User: The target is a bacterial SCP2 sterol-binding domain-containing protein: MSTPKDIFETRIANKTANADLQKKINAVFRFDLSGPQGGTWIVDFKPGTAGVRQAPEQAQCTVGLTDTDFLAMLDGQMDPTRAFMSGKIKVTGEMMLAMKLGQLFQ

The starting nanobody is: QVQLQESGGGLVQAGGSLRLSCAGSGRTSSITGMAWFRQAPGKEREFVSSIFLDDGETVYRDSVKGRFTIARDNAANAVYLQMNSLKPEDTAVYYCAAAEANKFLFYWGQGTQVTVSS

Predicted starting complex, target first:
Amino acid sequence: MSTPKDIFETRIANKTANADLQKKINAVFRFDLSGPQGGTWIVDFKPGTAGVRQAPEQAQCTVGLTDTDFLAMLDGQMDPTRAFMSGKIKVTGEMMLAMKLGQLFQ
Amino acid sequence: QVQLQESGGGLVQAGGSLRLSCAGSGRTSSITGMAWFRQAPGKEREFVSSIFLDDGETVYRDSVKGRFTIARDNAANAVYLQMNSLKPEDTAVYYCAAAEANKFLFYWGQGTQVTVSS
């Protein structure tokens, strides 16, 4: 079973290396996950600095959710659109950038 | 493609009420829910309320709970937001949004201004 750390360091990191996604997204996100497998990850889609790192840095858009909801969405067990509209995902900062995060949930 | 048109904004005294409406048209079969967001000048757009079209579940931002009510029109793809006990901090452009299931894709209206004077 994958952990949030595993997903950030492999699956999401691979997406940040994709040049088309960098161009489409071109922004830095912070994920604040609560729960026993939680933590703070920076997901950087800007060309030249793209990557994933576990650090409490500021970002243009901050996304908060539980570790279990994060896993459920990435595993296809929870609709990320419904999760956002029901308040399970908290977005602060440039909220319109969050609309580009659909690429992470495929 | 979904098109959304908001109406019902205006100027109102603190403590007053307004009712916003949002009419949707176009290809709406994949829409899972509709929502209201708002944006004050110089601030980020923020969630206000949502309603899910399959089961009617509603969600409210804490600061509006008990004062605002979201409901859908019996006609499909239409919602309204009843805003009571309005406060100056409710002043914002209010945007209607429609969301596609599973795609994290949103359609937005052009917004309607709500101004609450103290």

Where do they meet?

Reply: On a mostly helical site, numbering each chain sequentially. The binder's CDR3 and framework cover target Phe84, Met85 and Met99, while CDR2 acids pair with target Arg82. All structures and outcomes here are unverified predictions from a structural model.

User: Binder Ala99 touches target Met85; Phe106 touches target Phe84, Met85 and Met99. Should I worry that A99L with F106L might wreck binding?

Reply: Yes, binding is predicted to worsen greatly. No reliable arrangement emerges. Leucine may crowd position 99, though neither substitution is isolated.

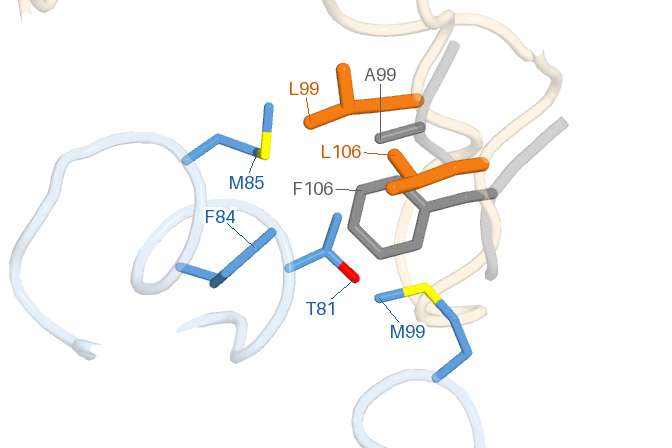
F106L and A99L near target Phe84, Met85 and Met99, with old side chains gray, new ones orange and target residues blue. Throughout, dashed lines are the polar contacts of just the one model drawn; a bond that most other predictions lack is treated as absent in the text.

User: Binder Thr32 grazes target Thr81 and Arg82; Asn102's backbone hydrogen-bonds to target Asp79. Is the effect of T32S with N102G positive, negative, or null?

Reply: Roughly null for predicted affinity. Ser32 has no stable contact and Gly102 only brushes target Thr81, suggesting the Asp79 bond is dispensable.

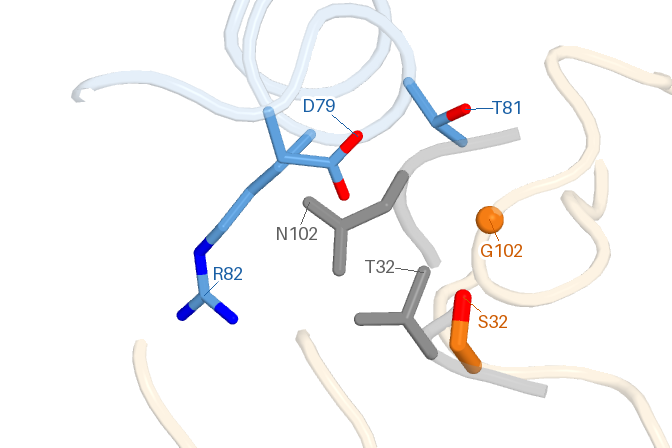
N102G and T32S near target Asp79, Thr81 and Arg82.

User: Binder Phe52 rests against target Arg82, Met85 and Ser86; Glu100's backbone bonds to target Thr81. Is F52Y with E100N predicted to improve on the current lead?

Reply: No, a large step backward, without a dependable placement. Tyrosine's hydroxyl may fit poorly, but Asn100 could equally be responsible.

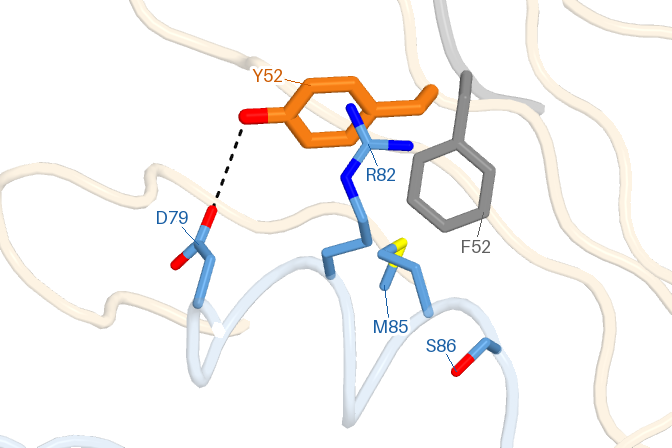
F52Y near target Arg82, Met85 and Ser86.

User: Binder Asp54 salt-bridges target Arg82, and Asn102 contacts target Asp79. Could D54K with N102S hurt?

Reply: Yes, predicted binding worsens. Ser102 keeps the backbone bond, while Lys54 makes no lasting contact. Losing an acid beside the arginine is the likelier cause.

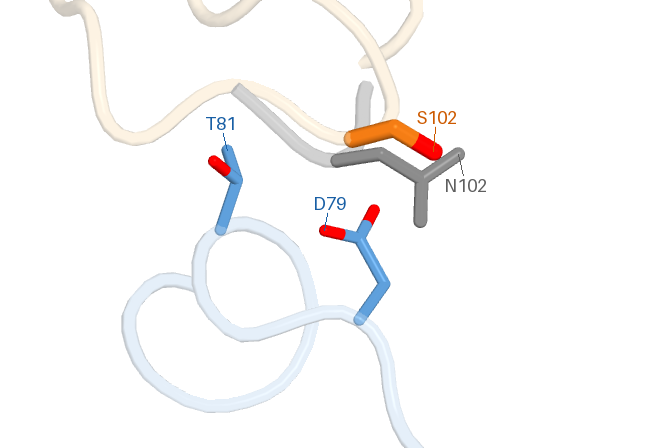
N102S near target Asp79 and Thr81.

User: Binder Phe52 and Phe106 both touch target Met85. Which way do F52L and F106L together move affinity?

Reply: Neither way, in the model. Leu52 keeps all its partners, Leu106 keeps only target Met99, and binder Glu57 loses its salt bridge. Leucine apparently suffices at both positions, casting suspicion on A99L earlier.

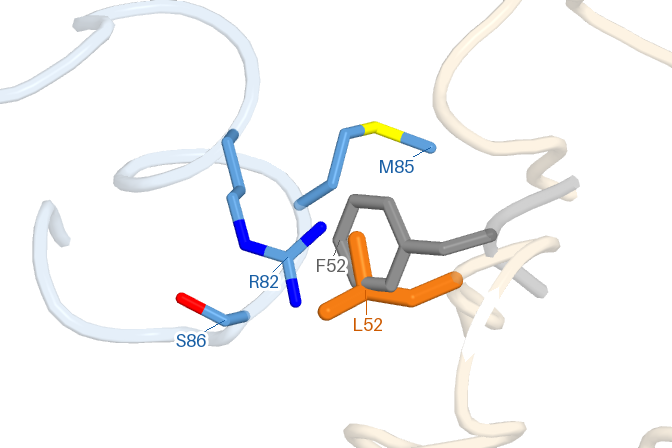
F52L near target Arg82, Met85 and Ser86.

User: Binder Asp54 pairs with target Arg82; Phe104 nestles among target Pro80, Thr81, Phe84, Ala98, Met99 and Gly102. Is D54S with F104W an improvement?

Reply: No, a predicted step backward. Trp104 shifts toward target Ile89, Leu101 and Phe105, and Ser54 forfeits the salt bridge. Both designs lacking Asp54 suffer, suggesting its charge matters.

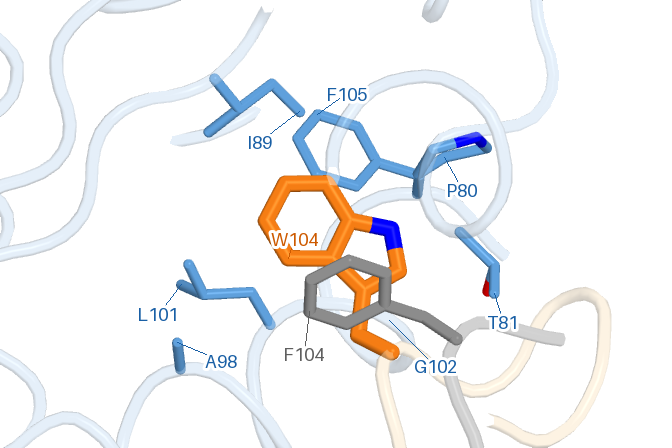
F104W near target Pro80, Ile89, Leu101 and Phe105.

User: Binder Ala99 meets target Met85, and Asn102 meets target Asp79. Should A99V with N102Q worry me?

Reply: Yes, binding is expected to weaken. Gln102 preserves its contacts, but Val99 trades target Met85 for Thr81. Position 99 probably needs to stay small.

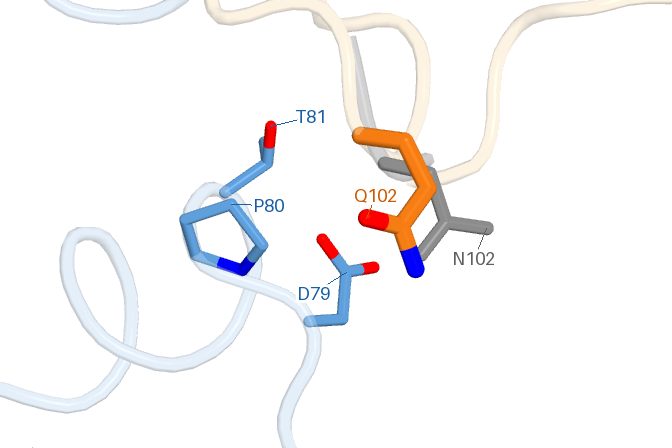
N102Q near target Asp79, Pro80 and Thr81.

User: Binder Ala35 grazes target Met85; Ala101 grazes target Asp79 and Thr81. Is A35D with A101P positive, negative, or null?

Reply: Strongly negative in the prediction, with the docking uncertain. Aspartate may bury a charge beside methionine, or proline may distort CDR3.

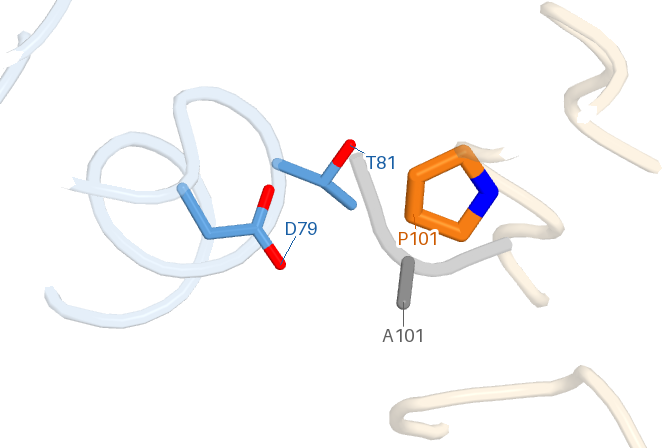
A101P laid onto the earlier design's pose, near target Asp79 and Thr81.

User: Binder Ser50 hydrogen-bonds to target Met85's backbone; Leu105 skims target Thr81. Does S50K with L105F beat the current lead?

Reply: No, it is predicted to fall far behind, with no convincing complex. Lysine plausibly overfills the serine's space, though Phe105 could contribute.

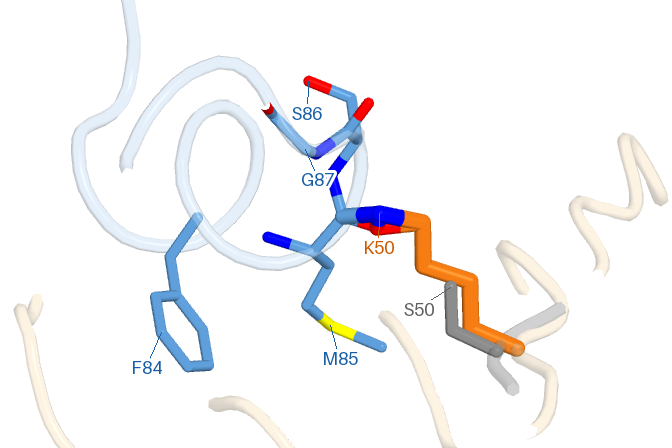
S50K near target Phe84, Met85, Ser86 and Gly87.

User: Binder Glu57 salt-bridges target Arg82; Phe106 covers target Phe84, Met85 and Met99. Might E57W with F106T wreck binding?

Reply: Yes, predicted binding drops sharply, and the geometry is unresolved. Tryptophan removes a charge and adds bulk, while threonine may cover the hydrophobic patch too poorly.

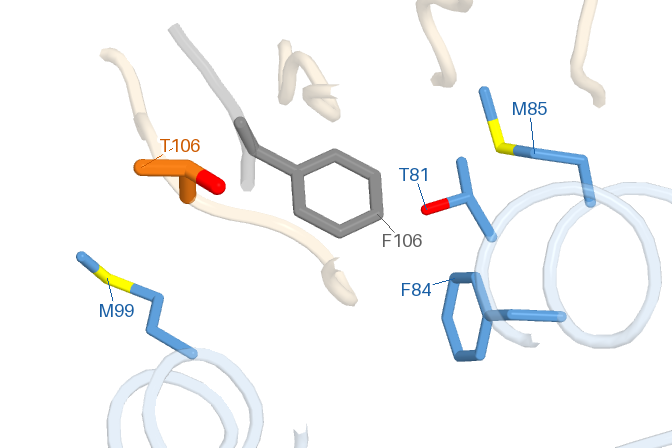
F106T near target Phe84, Met85 and Met99.

User: Binder Gly33 lies just against target Met85, whose backbone bonds to binder Ser50. What is the effect of G33M with S50W?

Reply: Strongly negative, by prediction. No trustworthy fit appears, probably because two bulky side chains crowd the methionine.

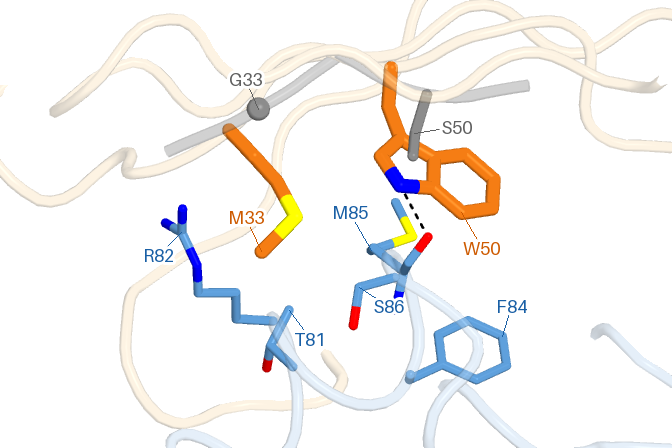
S50W and G33M near target Phe84, Met85 and Ser86.

User: Binder Thr32 brushes target Thr81 and Arg82; Phe104 sits between target Pro80 and Met99. Is T32G with F104W an improvement?

Reply: Yes, a predicted improvement, and it becomes the current lead. Gly32 makes no stable contact. Trp104 adds target Ile89 and Phe105 and hydrogen-bonds to the backbone of target Ala98 and Met99. Its larger ring and NH probably help, so D54S looks like the earlier liability.

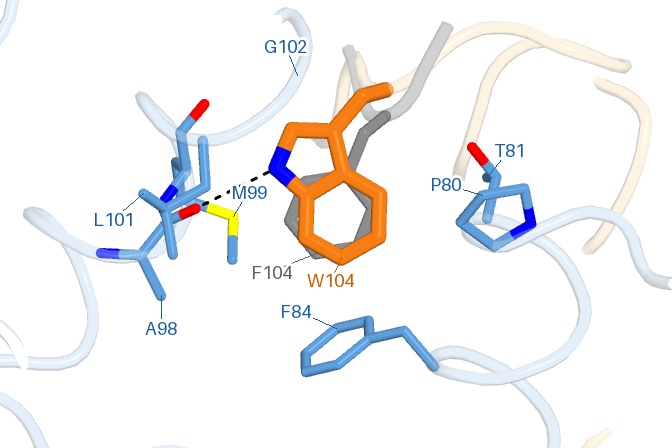
F104W near target Phe84, Ala98 and Met99.

User: Binder Phe52 lies on target Arg82, Met85 and Ser86; Ala98 grazes target Met85. Should I fear F52N with A98Y?

Reply: Yes, modelled binding is far worse. Asn52 merely brushes Arg82, Tyr98 has no consistent partner, and some framework contacts go. Since leucine was tolerated, position 52 likely needs hydrophobicity, though Tyr98 may also disrupt.

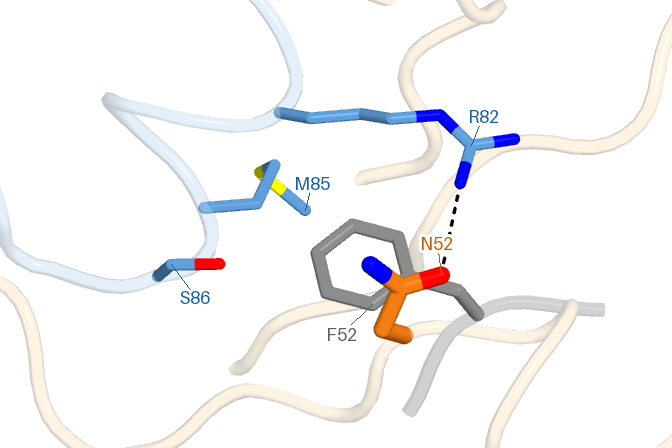
F52N near target Arg82, Met85 and Ser86.

User: Binder Gly33 skims target Met85; Thr58 has no regular target contact. Is G33A with T58K positive, negative, or null?

Reply: Positive for predicted affinity, so both carry forward. Ala33 settles against Met85 and Lys58 stays clear, while binder Trp104 loses its bond to target Thr81. A methyl may fill a small gap, although its contribution isn't isolated.

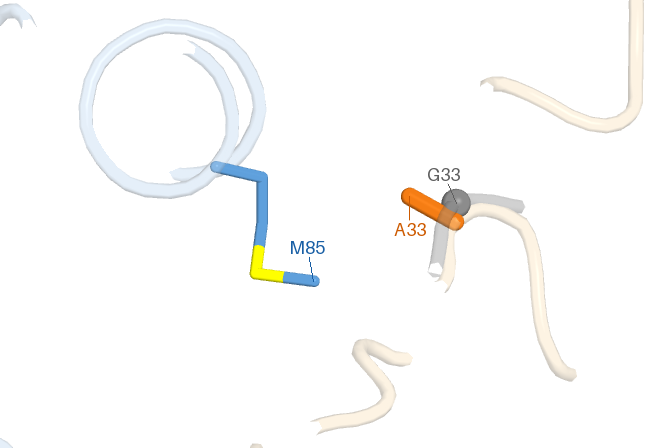
G33A beside target Met85.

User: Binder Glu100 now only grazes target Thr81; Trp104 bonds to target Ala98 and Met99. Does E100A with W104F improve on the current lead?

Reply: No, a large predicted step backward. Ala100 still grazes Thr81. Phe104 loses those hydrogen bonds along with target Phe84, Ile89 and Phe105, the likely cause.

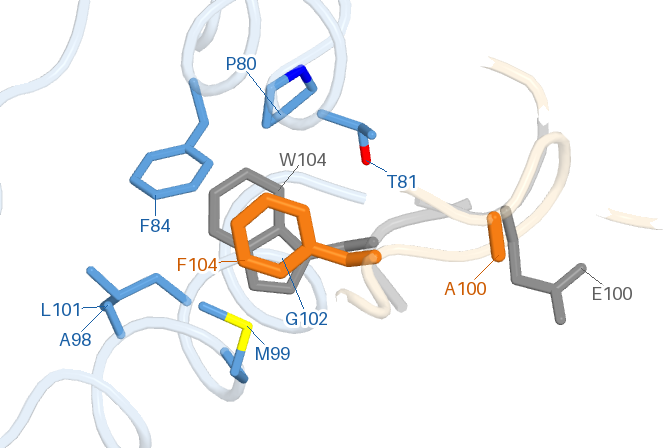
W104F and E100A near target Thr81, Phe84, Ala98 and Met99.

User: Binder Trp104 reaches target Phe84 and Ile89; Leu105 has no persistent contact. Could W104F with L105E damage binding?

Reply: Yes, it is predicted to worsen. Glu105 stays off the target, and Phe104 again loses those two residues and the hydrogen bonds. Both reversions point to tryptophan's value.

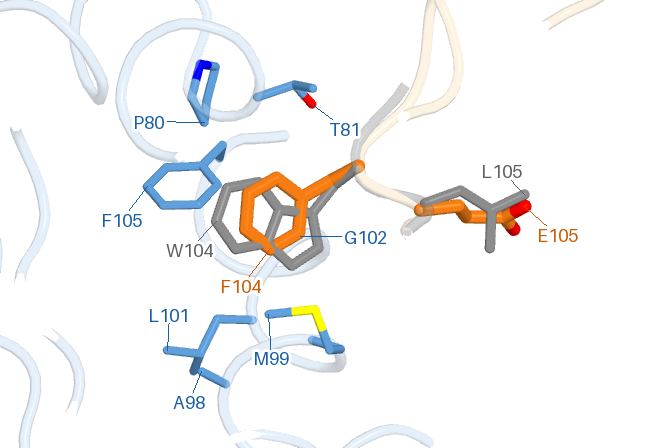
W104F and L105E near target Pro80, Ala98, Met99 and Phe105.

User: Binder Leu53 has no steady partner, and Glu100 brushes target Thr81. Is L53F with E100A positive, negative, or null?

Reply: Positive in the model, and both are kept. Phe53 stays off the target, Ala100 still brushes Thr81, and binder Ala33 loses its hold on target Met85. The contacts don't explain the gain.

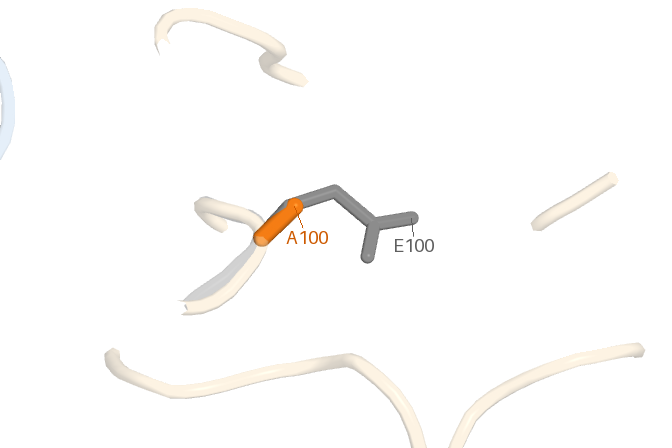
E100A, with no target residue close enough to draw.

User: Which design is best overall?

Reply: That last one, carrying T32G, G33A, L53F, T58K, E100A and F104W. It is predicted to bind far better than the start, with a confidently modelled interface: QVQLQESGGGLVQAGGSLRLSCAGSGRTSSIGAMAWFRQAPGKEREFVSSIFFDDGEKVYRDSVKGRFTIARDNAANAVYLQMNSLKPEDTAVYYCAAAAANKWLFYWGQGTQVTVSS

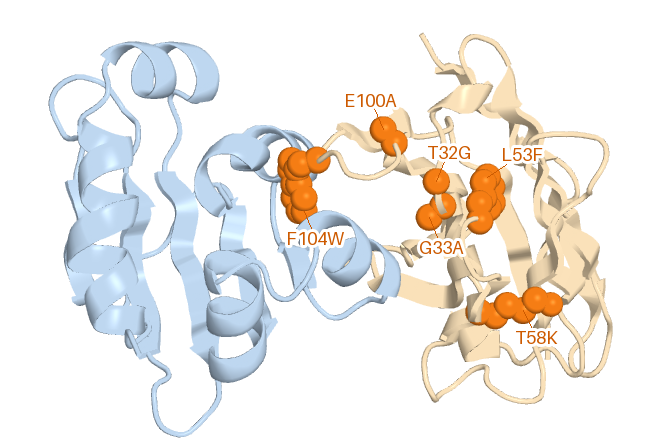
The final complex, target pale blue and binder pale orange, with changed side chains as orange spheres.

User: What does this target want from a binder?

Reply: The predictions favor hydrophobic cover over target Phe84, Met85 and Met99: tryptophan at binder position 104, bonding to the target's backbone, and phenylalanine or leucine at 52 and 106, supported by framework Phe37, Phe47 and Trp108. Target Arg82 favors the binder's acids at 54, 55 and 57, with the best evidence for Asp54. Binder positions 33, 35, 50 and 99, around target Met85, appear to need small side chains, while 102 seems permissive.

Although the substitutions all come in pairs, the predictions argue against bulk or charge crowding Met85, polar replacements at 52 or 106, losing Asp54, and shrinking Trp104.